Reshaping a minibinder for a Streptomyces helix-turn-helix protein

The binder covers a mixed surface on its target, a helix-turn-helix domain-containing protein from Streptomyces. Leucines and an isoleucine form a nonpolar patch bordered by charged residues, next to a glycine-rich turn, a histidine and a tyrosine.

Target sequence: MPLRTNGGAVRERRLLKGLTIAEFARHAEYSANHVSQIELGHENGGLGFLRAAAEILDCSIEDITEGVVPRRSPSEASTASASTDAA

Starting minibinder, 87 residues: SLPLSEEEARAFLERFIRRYLREDREVVRELLGRGASLESVVEMGASGLYYEIAYKEPEAYPSVPRYVSPSSALEIIRRILREVLAE

All structures and outcomes here are computed predictions, plausible but untested by experiment. Each mutant is made from the incumbent, the best design so far, and compared with it.

Mutant 1. Arg34Met, in the binder's first helix, replaces an arginine that forms a salt bridge with target Glu62 and touches Val68. The predicted gain is large, and this mutant becomes the incumbent. Methionine lies against target Glu62, Thr65 and Val68, suggesting that nonpolar packing is worth more here than the charge pair.

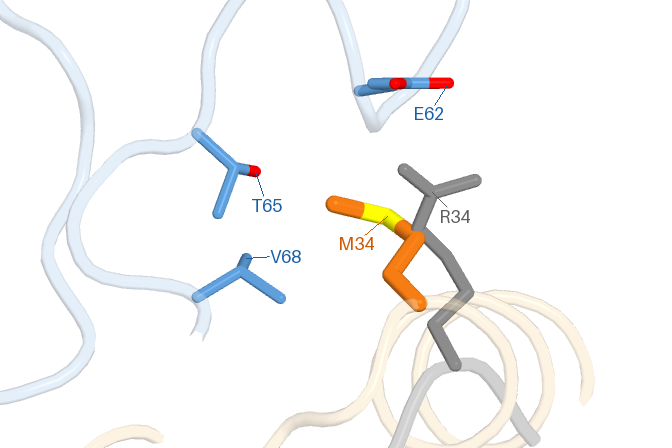
Arg34Met beside target Glu62, Thr65 and Val68, with the old side chain gray, the new one orange and target residues blue. Each close-up shows one of several predicted models, with close polar atoms joined by dashes; the text goes by what most predictions agree on, which may be fewer bonds.

Mutant 2. Met34Leu puts a branched side chain where methionine meets target Glu62, Thr65 and Val68. Computed binding is about level, so methionine stays. Leucine touches only Glu62 and Val68, which implies that reaching Thr65 from here is dispensable.

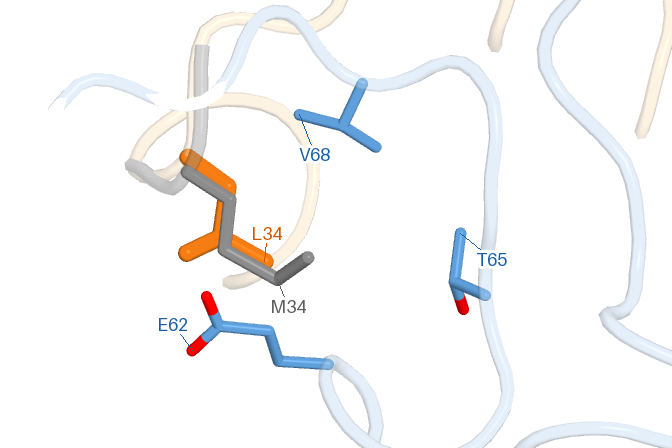
Met34Leu with target Glu62, Thr65 and Val68.

Mutant 3. Asp24Glu lengthens a first-helix residue that touches target Leu47, hydrogen-bonds to the Gly48 backbone and pairs with Arg51. Leu32Met and Gly35Asp alter positions with little target contact. The mutant is predicted to bind worse and is dropped. Glu24 keeps the salt bridge but loses the backbone bond, and binder Glu23 loses its own bridge to Arg51. The extra length may be responsible, though the substitutions are not separated.

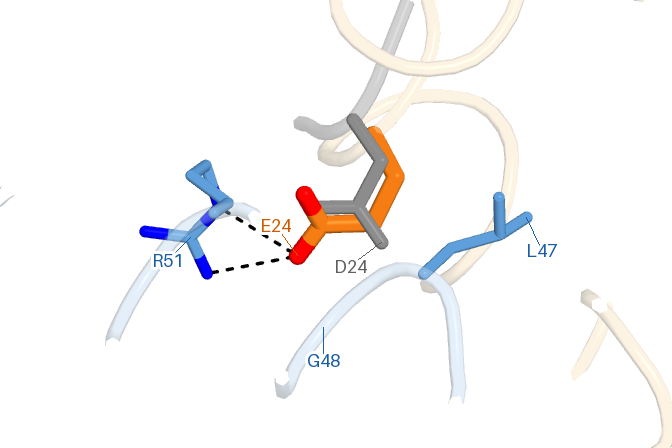
Asp24Glu with target Leu47, Gly48 and Arg51.

Mutant 4. Leu32Lys, Val41Leu and Ser47Ala change, respectively, a residue without steady target contact, a second-helix valine grazing target Leu3 and Leu47, and a loop serine against target Asn44. Predicted binding is much weaker, and the incumbent stands. The mutant cannot be placed reliably on the target, so contacts cannot reveal which substitution is responsible.

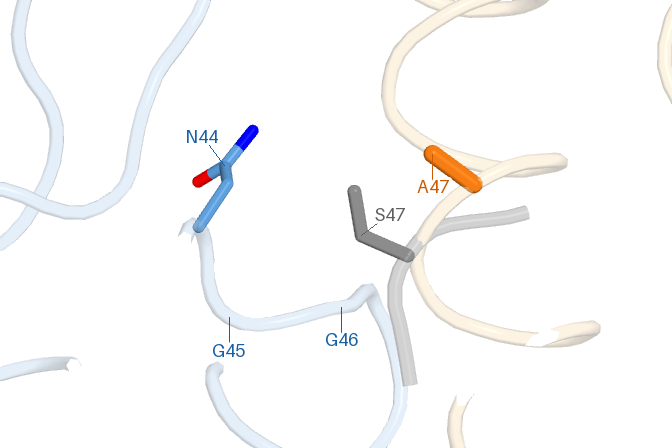
Ser47Ala, overlaid on the earlier design's pose, with target Asn44, Gly45 and Gly46.

Mutant 5. Met44Arg replaces a second-helix methionine nestled among target Leu3, Arg4, Gly46, Leu47 and Leu50. Computed binding goes down sharply, so methionine is retained. No dependable bound arrangement emerges. Burying a positive charge among leucines, near another arginine, is probably too costly.

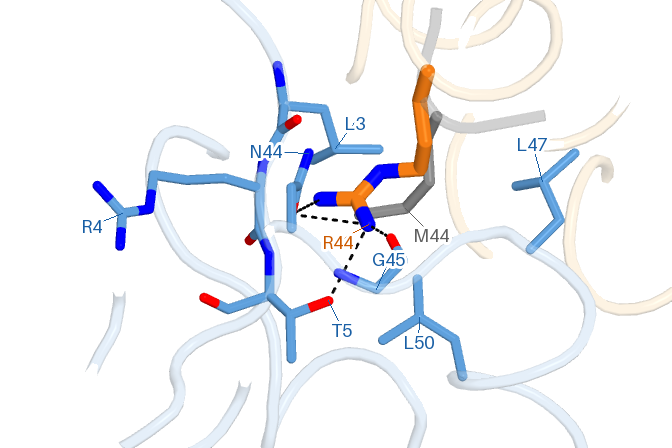
Met44Arg with target Leu3, Arg4, Leu47 and Leu50.

Mutant 6. Leu31Met alters a first-helix leucine that rests on target Leu3, Ile61 and Thr65. A large predicted loss rules it out. Methionine reaches target Leu47 and Leu50 but leaves Thr65, while binder Val27 loses contact with Leu50. The longer chain seems to disturb its neighbor's fit, so being nonpolar may not be enough.

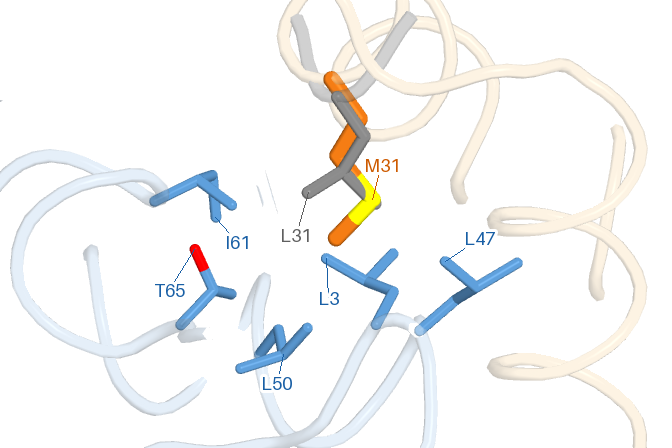
Leu31Met with target Leu3, Leu47, Leu50, Ile61 and Thr65.

Mutant 7. In the first helix, Glu23Arg reverses a charge paired with target Arg51, and Val28Ala trims a side chain touching target Leu47. The modelled interaction gets stronger, and both are carried forward. Arg23 lies against Arg51 despite their like charges, while Ala28 only brushes Leu47. Arginines can stack, but these contacts do not readily explain the result, and neither substitution is tested alone.

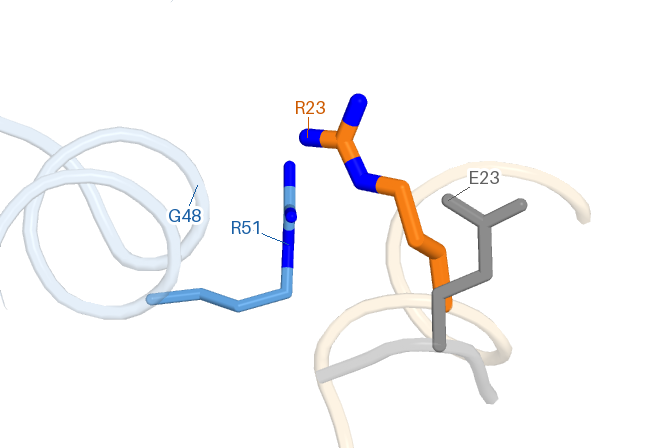
Glu23Arg with target Gly48 and Arg51.

Mutant 8. Asp24Asn neutralizes the aspartate contacting target Leu47, Gly48 and Arg51. Tyr51His shrinks a third-helix ring that touches target Tyr30 and His34 and bonds to the Ser31 backbone, while Ile77Val lies outside the interface. This mutant is predicted to bind better and takes over as incumbent. Asn24 hydrogen-bonds to Arg51, His51 keeps the His34 contact, and binder Tyr20 gains a bond to the Leu47 backbone and contact with Gly48. Better seating of Tyr20 may contribute, but the credit belongs to the set.

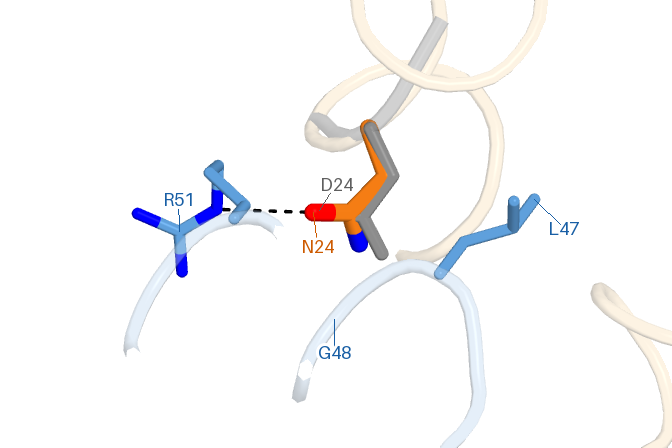
Asp24Asn with target Leu47, Gly48 and Arg51.

Mutant 9. Gly48Asp adds a side chain to a loop position that skims target Asn44, and Ser72Glu changes a fifth-helix residue off the interface. Predicted binding hardly moves, and neither is kept. Asp48 hydrogen-bonds to target His34 and the Gly46 backbone, while binder Ser47 trades its Asn44 bond for backbone bonds. The new bonds may merely repay the cost of stripping water from aspartate.

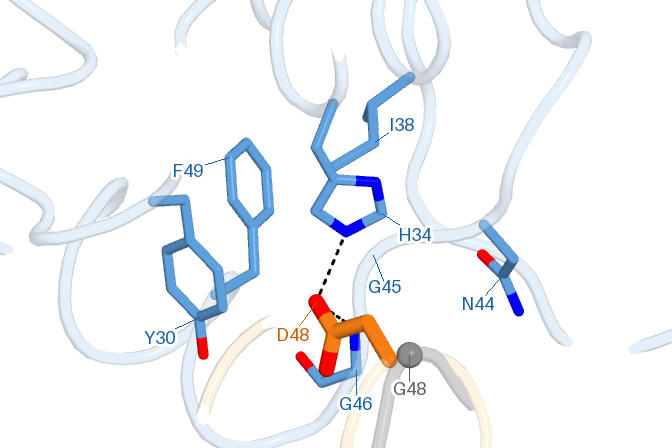
Gly48Asp with target Tyr30, His34, Asn44, Gly45 and Gly46.

Mutant 10. Leu31Lys introduces a charge where leucine meets target Leu3, Ile61 and Thr65, and His51Phe replaces the ring against target His34. The modelled interaction gets far weaker, and both are discarded. Lys31 keeps the same partners and Phe51 adds target Glu43, but binder Val27 and Ser40 lose target Leu50 and Leu3, respectively. Charge on the nonpolar patch is a plausible cause, although phenylalanine may contribute.

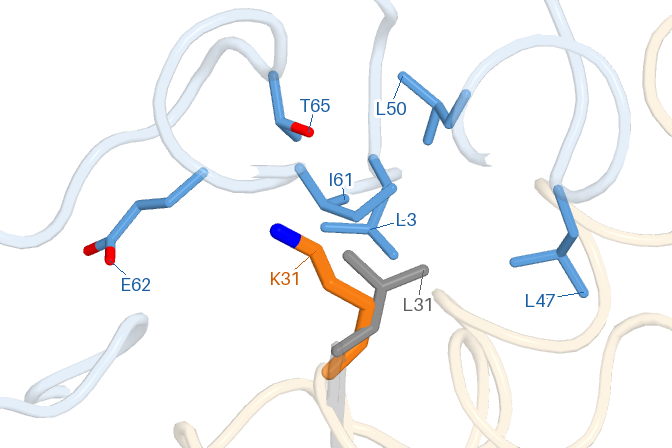
Leu31Lys with target Leu3, Leu50, Ile61 and Thr65.

Mutant 11. Ser40Gln and Gly45Ala, in the second helix, accompany Gly48Asp. The serine touches target Leu3, and the glycines graze target Leu47 and Asn44, respectively. There is no clear predicted gain or loss, so the incumbent remains. Gln40 bonds to the target's Gly67 backbone, Ala45 rests on Leu47, and Asp48 again bonds to His34 and Gly46. Added contacts evidently need not raise computed binding.

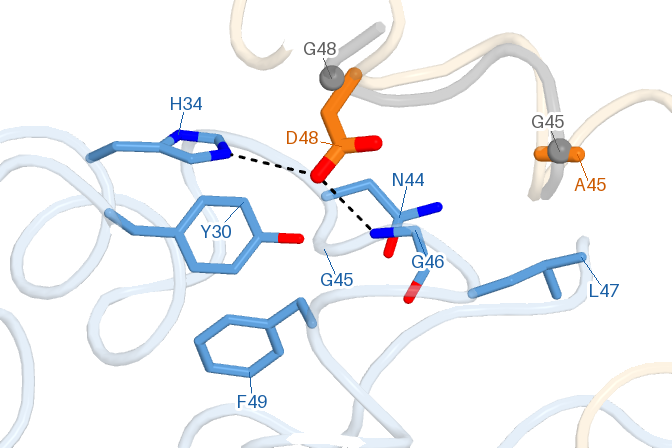
Gly48Asp and Gly45Ala with target His34, Gly45, Gly46 and Leu47.

Mutant 12. Ser40Gln alone replaces the serine beside target Leu3. Computed binding holds steady, and serine stays. Glutamine touches Leu3 without the Gly67 bond, suggesting a tolerant position and an easily lost bond.

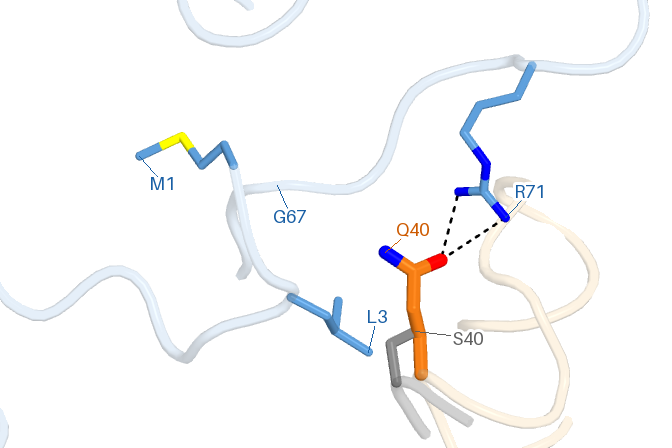
Ser40Gln with target Met1, Leu3, Gly67 and Arg71.

Mutant 13. Glu43Gly removes a second-helix side chain with no lasting target contact, while Gly48Asp again replaces the glycine near target Asn44. Predicted binding is similar, and neither is adopted. Asp48 repeats its hydrogen bonds and binder Lys56 gains a salt bridge to target Glu29, a pairing that may be worth little if exposed to water.

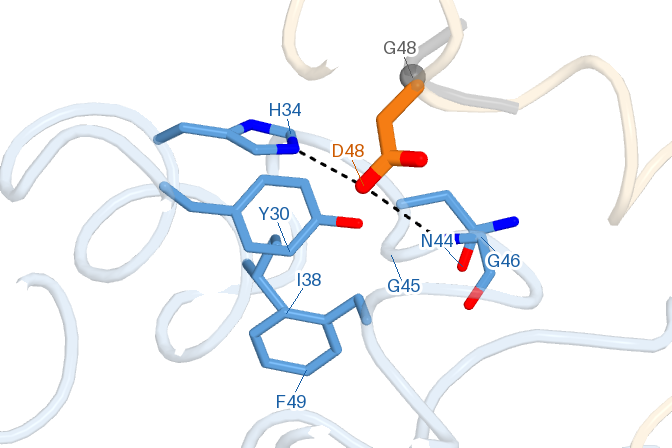
Gly48Asp with target His34, Asn44, Gly45 and Gly46.

Mutant 14. Val27Phe enlarges a first-helix residue set against target Leu50, Arg51 and Ile61. The mutant is predicted to bind far worse and is rejected. Phenylalanine retains only Ile61, and binder Leu31 loses target Thr65. The ring is probably too bulky for the space that valine fills.

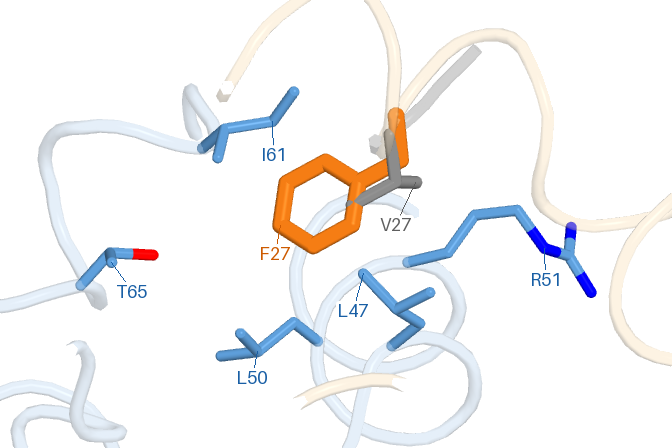
Val27Phe with target Leu50, Arg51, Ile61 and Thr65.

Mutant 15. Gly45Ala and Gly48Asp replace the glycines lightly touching target Leu47 and Asn44, this time without Ser40Gln. The modelled interaction is essentially unchanged, as is the incumbent. Binder Ala45 and Val41 settle against Leu47, and Asp48 makes its usual bonds. The extra packing may be too small to matter.

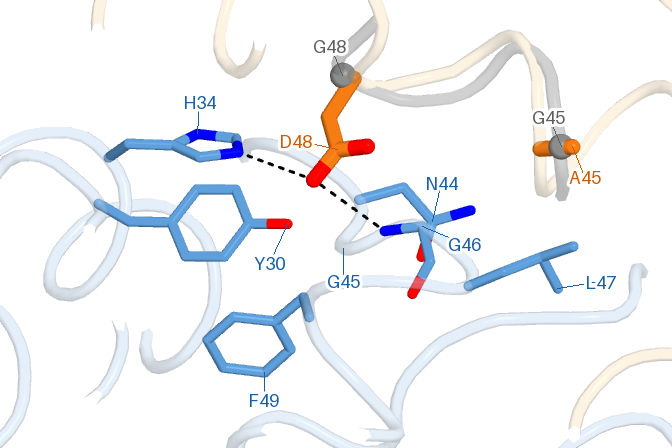
Gly48Asp and Gly45Ala with target His34, Asn44, Gly46 and Leu47.

Mutant 16. Glu52Val replaces a third-helix glutamate that touches and hydrogen-bonds to target Tyr30, while Glu6Arg and Leu13Phe lie off the interface. Computed binding stays about the same, and none is kept. Valine preserves the Tyr30 contact without the bond. That bond may be dispensable, though shifts elsewhere, including a bridge from binder Lys56 to target Glu29, could compensate.

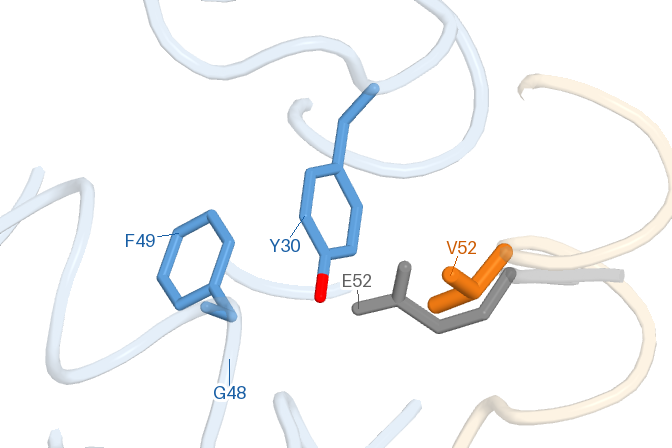
Glu52Val with target Tyr30, Gly48 and Phe49.

Mutant 17. Asn24Met replaces the amide that touches target Leu47 and hydrogen-bonds to Arg51. Predicted binding is weaker, so asparagine stays. Methionine contacts target Leu47, Gly48 and Arg51 without hydrogen bonding, binder Tyr20 loses its Leu47 backbone bond, and binder Val27 and Leu31 shed contacts. As with glutamate, a longer side chain here may unsettle the helix's fit.

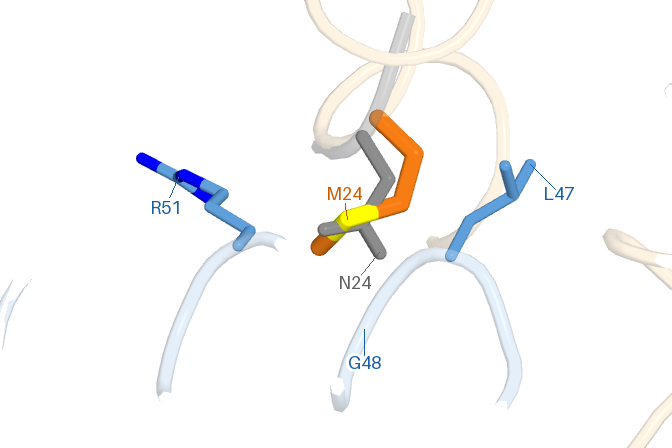
Asn24Met with target Leu47, Gly48 and Arg51.

The best design overall is mutant 8, which is predicted to bind far better than the start. It carries Glu23Arg, Asp24Asn, Val28Ala, Arg34Met, Tyr51His and Ile77Val.

Final sequence: SLPLSEEEARAFLERFIRRYLRRNREVARELLGMGASLESVVEMGASGLYHEIAYKEPEAYPSVPRYVSPSSALEIVRRILREVLAE

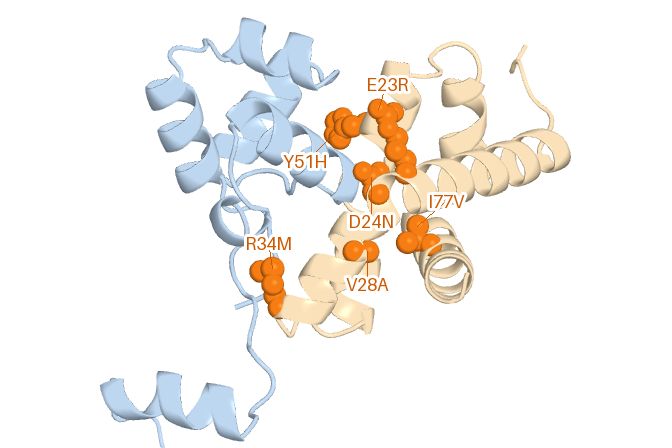
The final complex, with the target pale blue, the binder pale orange and side chains that differ from the start as orange spheres.

For this target, the predictions favor a closely fitted nonpolar center, with binder Val27, Leu31 and Met44 covering target Leu3, Leu47, Leu50 and Ile61. At binder position 34 they prefer methionine or leucine to arginine. Position 24 appears to suit a short polar side chain, alongside binder Tyr20 and its bonds to the target backbone. Binder His51, Glu52 and Tyr55 cover the region around target Tyr30 and His34. Arg23, Asn24, Ala28, His51 and Val77 in the binder are supported only in combination.

Extra hydrogen bonds from binder positions 40 and 48 bring no evident predicted gain. The changes to avoid are a bulky ring at 27, methionine or probably a charge at 31, arginine at 44, and longer side chains at 24.